Interviewer: How does a nanobody grip a helix where acidic side chains, which favor water, sit among greasy ones, which favor burial? That is the problem at this site on a Methanosarcina protein containing a PadR transcription regulator N-terminal domain.

The target sequence is: MDPENEKHITQARESDSQNVYIEDILKKHLNVAVLSTIRNNSMSGQDIAKELFFKHRVYISPSAIYSILYALKDQNLLEIDTVKGDLRTKYYVPTEIGKQIIDIRLREFKEALEYFIIWIDE

The starting nanobody is: EVQVVESGGGLVQPGGSLRLSCAASGFSSSVTSIYMAWYRQAPGNQHERVAIILSSGFTLYPDSVKGRFTISRDNAKNTGYLQMNSLKSEDTAVYYCARIVRDSSRFRFIFYWGQGTQVTVSS

Designer: Every structure and binding effect here is computed rather than measured. Numbering runs sequentially along each chain, without an antibody scheme.

Interviewer: Does combining S55D in CDR2 with R102W and F109N in CDR3 weaken binding?

Designer: No, predicted binding is stronger, and this becomes the best design so far. Position 55 loses its hydrogen bond to target Glu111, and 102 its salt bridge to target Glu114. Asn109 gives up phenylalanine's packing on target Glu114, Ile117 and Ile118, but adds a hydrogen bond to target Asp121, whose backbone now bonds to binder Arg108. These gains may outweigh the losses, though no single replacement can take the credit.

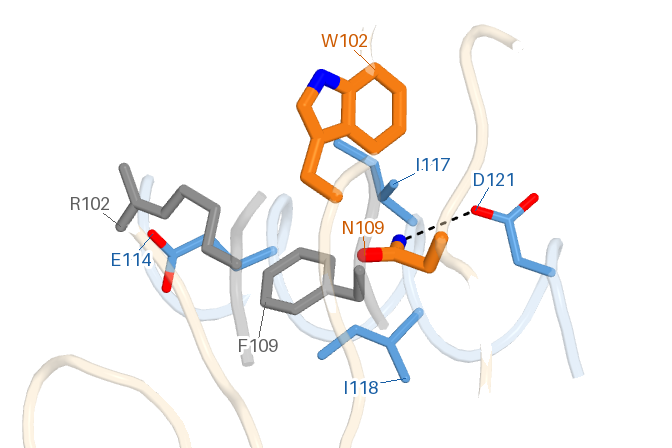
F109N and R102W, old side chains gray and new orange, with target Glu114, Ile117, Ile118 and Asp121 in blue. These views use one predicted model apiece and draw its polar contacts as dashes; some don't hold up in repeat predictions, and the text doesn't count them.

Interviewer: Is a candidate with V31F, N109F and F111S likely to gain or lose affinity?

Designer: It is predicted to lose a great deal. In CDR1, Val31 has no lasting target contact, whereas CDR3's Asn109 bonds to target Asp121 and its Phe111 rests against target Asp121 and Glu122. No reliable pose emerges, and the three effects cannot be separated.

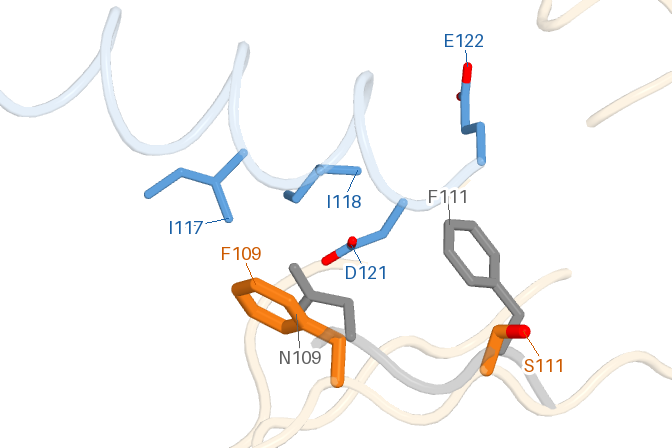
N109F and F111S overlaid on the earlier pose, near target Asp121 and Glu122.

Interviewer: Is F111S alone worth synthesizing for tighter binding?

Designer: No, predicted binding is far worse, with no dependable pose. Serine is probably too small to replace the ring's broad contact with target Asp121 and Glu122.

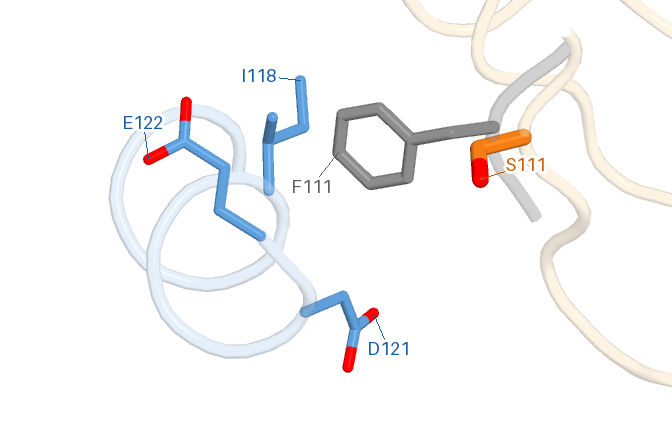
F111S overlaid on the earlier pose, near target Ile118, Asp121 and Glu122.

Interviewer: Does F111R bind less or more avidly than the best design so far?

Designer: Far less avidly, by prediction. Arginine could in principle pair with those two acids, yet no convincing arrangement appears. The flat ring seems to matter more than complementary charge.

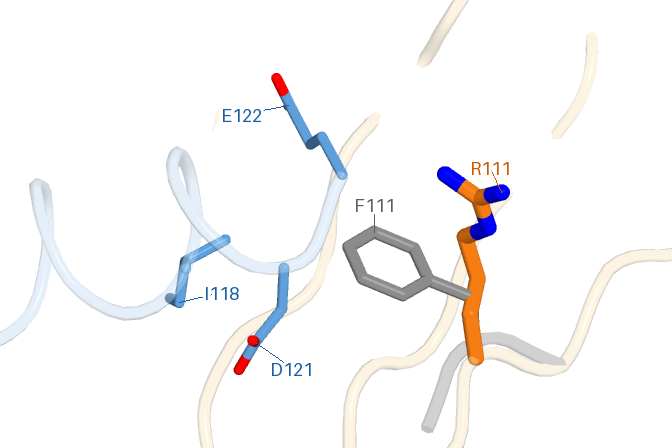
F111R overlaid on the earlier pose, near target Asp121 and Glu122.

Interviewer: Tighter or looser binding after L54N?

Designer: Much looser, as modelled. Leu54 in CDR2 lies against target Glu111. Asparagine is similar in size but polar, and may suit the carbon stretch of that glutamate poorly, though its placement is uncertain.

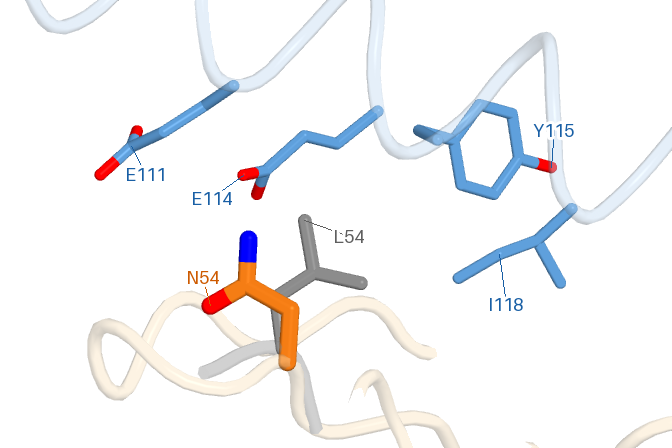
L54N overlaid on the earlier pose, near target Glu111 and Tyr115.

Interviewer: Does the Y35W candidate lose affinity?

Designer: Yes, predicted affinity falls. Tyr35 in CDR1 sits against target Ile118. Tryptophan's larger ring may crowd that spot, but there is no trustworthy pose to confirm it.

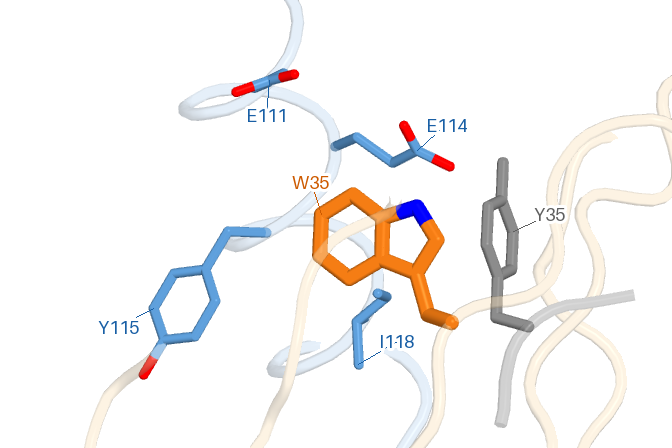
Y35W with target Glu111, Glu114, Tyr115 and Ile118.

Interviewer: Does L54F make the nanobody a weaker binder?

Designer: Yes, far weaker in the prediction, with its placement unresolved. Phenylalanine is hydrophobic too, so leucine's fit against target Glu111 probably depends on shape as well.

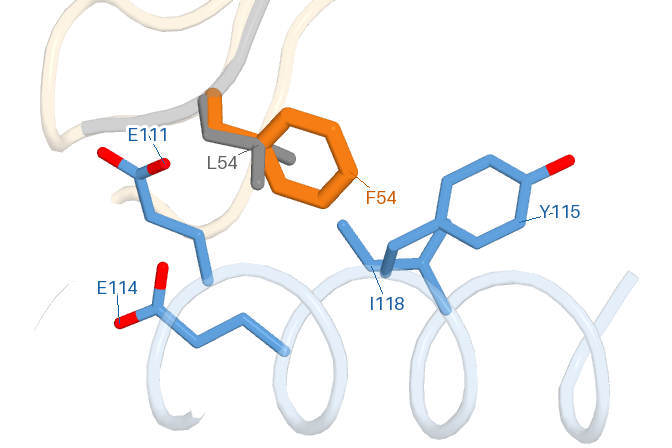
L54F overlaid on the earlier pose, near target Glu111 and Tyr115.

Interviewer: Would you expect F58H, N109R and F111H together to gain or lose affinity?

Designer: A large loss is expected. They alter CDR2's Phe58, which leans on target Glu111, and two CDR3 contacts with target Asp121. The new contacts are uncertain, and no one replacement can be blamed.

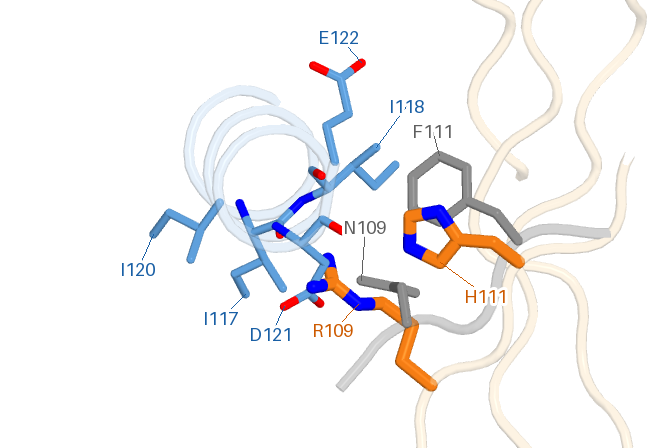
N109R and F111H overlaid on the earlier pose, near target Asp121 and Glu122.

Interviewer: If I want tighter binding, is Y35P worth making?

Designer: Probably not; predicted binding is about the same, so Tyr35 stays. The nanobody adopts a different pose, with its Pro35 against target Tyr59, whereas the tyrosine meets target Ile118. This says little about how proline suits the original site.

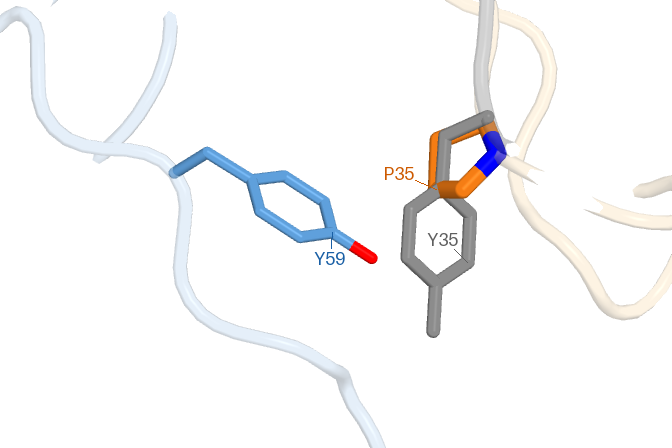
Y35P near target Tyr59, with the old binder overlaid on the new pose.

Interviewer: Does L54G bind less or more avidly than the best design so far?

Designer: Much less avidly, as computed, and without a settled pose. Glycine removes the side chain that meets target Glu111 and may also loosen CDR2.

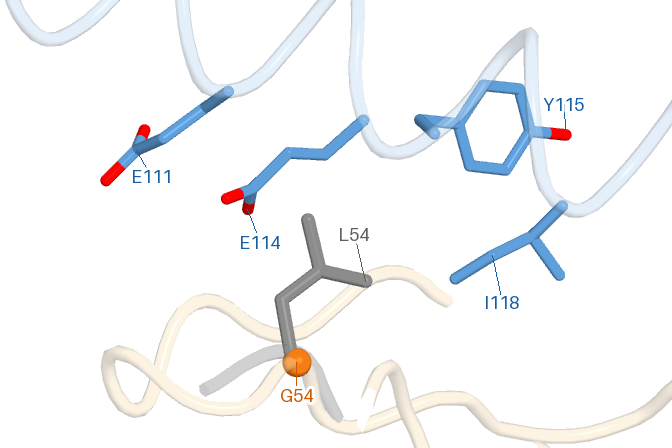
L54G overlaid on the earlier pose, near target Glu111 and Tyr115.

Interviewer: Tighter or looser after I52M, L54K and N109K?

Designer: Far looser, the model suggests. Binder Ile52 in CDR2 nestles against target Tyr115 and Ile118, while the other two positions meet target Glu111 and Asp121. The candidate cannot be placed reliably. Adding lysines opposite acids apparently does not compensate for disturbing these contacts together.

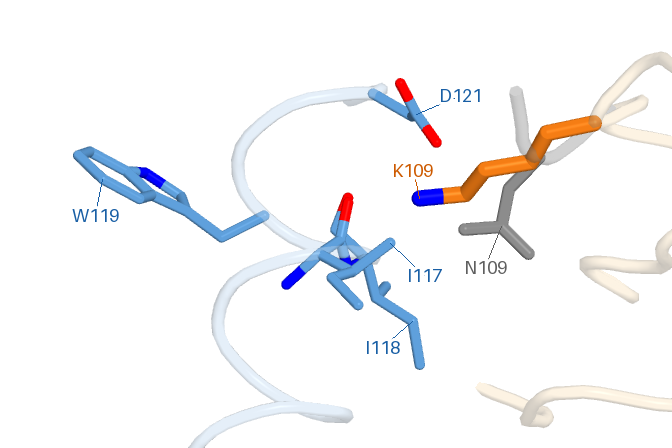
N109K overlaid on the earlier pose, near target Ile117, Ile118 and Asp121.

Interviewer: Does N109G cost affinity?

Designer: Yes, modelled affinity drops, and the pose is uncertain. Binder Asn109 holds target Asp121 through both backbone and side chain. Glycine could keep only the backbone bond, which suggests the amide contributes.

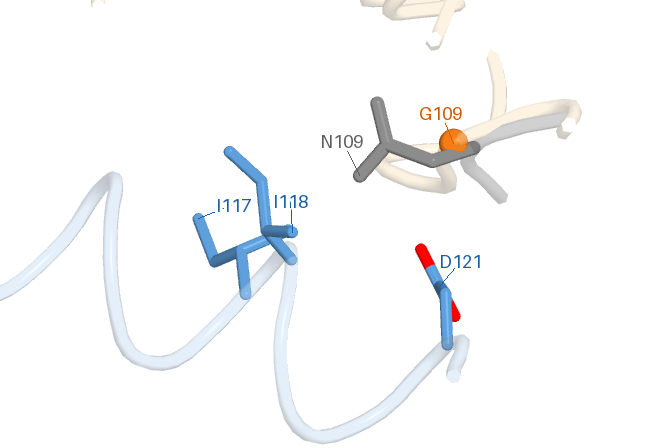
N109G overlaid on the earlier pose, near target Ile117, Ile118 and Asp121.

Interviewer: Does D55S weaken binding?

Designer: No, it strengthens predicted binding and is carried forward. Binder Asp55 has no consistent partner, whereas the restored serine hydrogen-bonds to target Glu114 through backbone and side chain. Binder Tyr35 also gains contact with target Glu114, and binder Leu54 with target Tyr115. A neutral hydroxyl probably suits this acidic patch, which would repel aspartate.

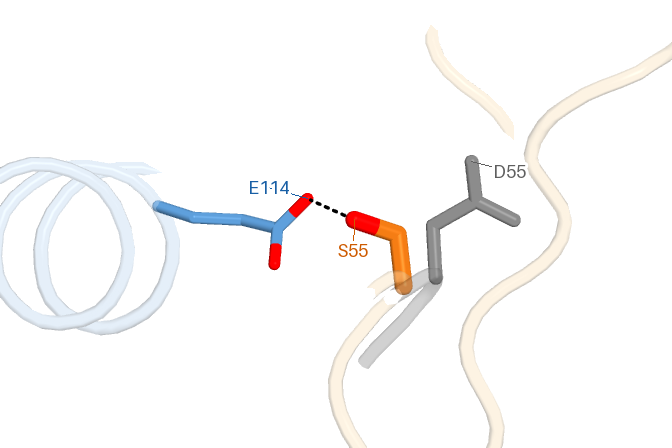
D55S with target Glu114.

Interviewer: Is Y35V likely to gain or lose affinity?

Designer: It is predicted to gain, becoming the best design so far. Binder Tyr35 hydrogen-bonds to target Glu114 and presses against it and target Ile118; valine only grazes them. Those contacts do not explain the gain. A compact side chain might let its neighbors settle, consistent with tryptophan faring worse.

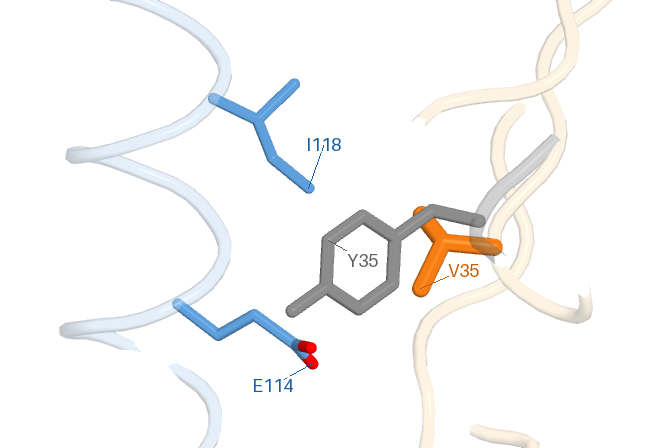
Y35V with target Glu114 and Ile118.

Interviewer: Is W102K worth synthesizing for a tighter grip?

Designer: No, it is expected to bind worse, so Trp102 stays. Its ring lies on target Ile117, while lysine finds no stable partner. Binder Val35 gains packing on target Ile118, but binder Ser56 and Arg108 lose hydrogen bonds to target Arg107 and Asp121, respectively. The ring may help steady the wider interface.

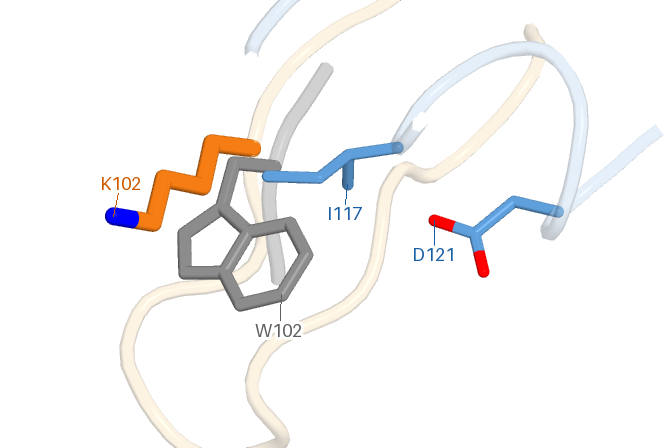
W102K with target Ile117 and Asp121.

Interviewer: Which candidate is best overall?

Designer: The one carrying Y35V, R102W and F109N. Its predicted binding is far better than the starting design's, with moderate confidence in the modelled interface.

Its sequence is: EVQVVESGGGLVQPGGSLRLSCAASGFSSSVTSIVMAWYRQAPGNQHERVAIILSSGFTLYPDSVKGRFTISRDNAKNTGYLQMNSLKSEDTAVYYCARIVWDSSRFRNIFYWGQGTQVTVSS

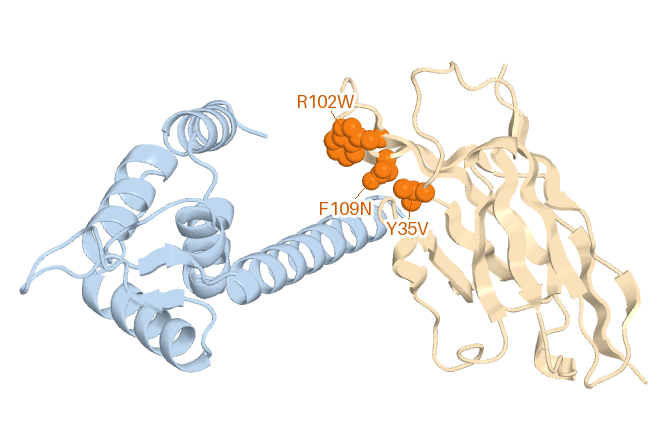
The final complex, target pale blue and binder pale orange, with Y35V, R102W and F109N as orange spheres.

Interviewer: What does this target want from a binder?

Designer: The predictions favor hydrophobic cover for target Tyr115, Ile117 and Ile118, supplied by binder Ile52, Leu54, Leu60, Ile100 and Trp102, with a compact valine at 35. They also favor binder Phe111 against the acidic end of the helix.

For hydrogen bonds, they favor small neutral donors: binder Ser55 for target Glu114, and binder Asn109 for target Asp121. Framework Tyr39 and Arg49 engage target Glu122, though no candidate tests them.

They disfavor replacing binder Leu54 or Phe111, or placing aspartate at 55, tryptophan at 35 or glycine at 109. Although the site is acidic, they also argue against trading the rings at 102 and 111 for positive charges.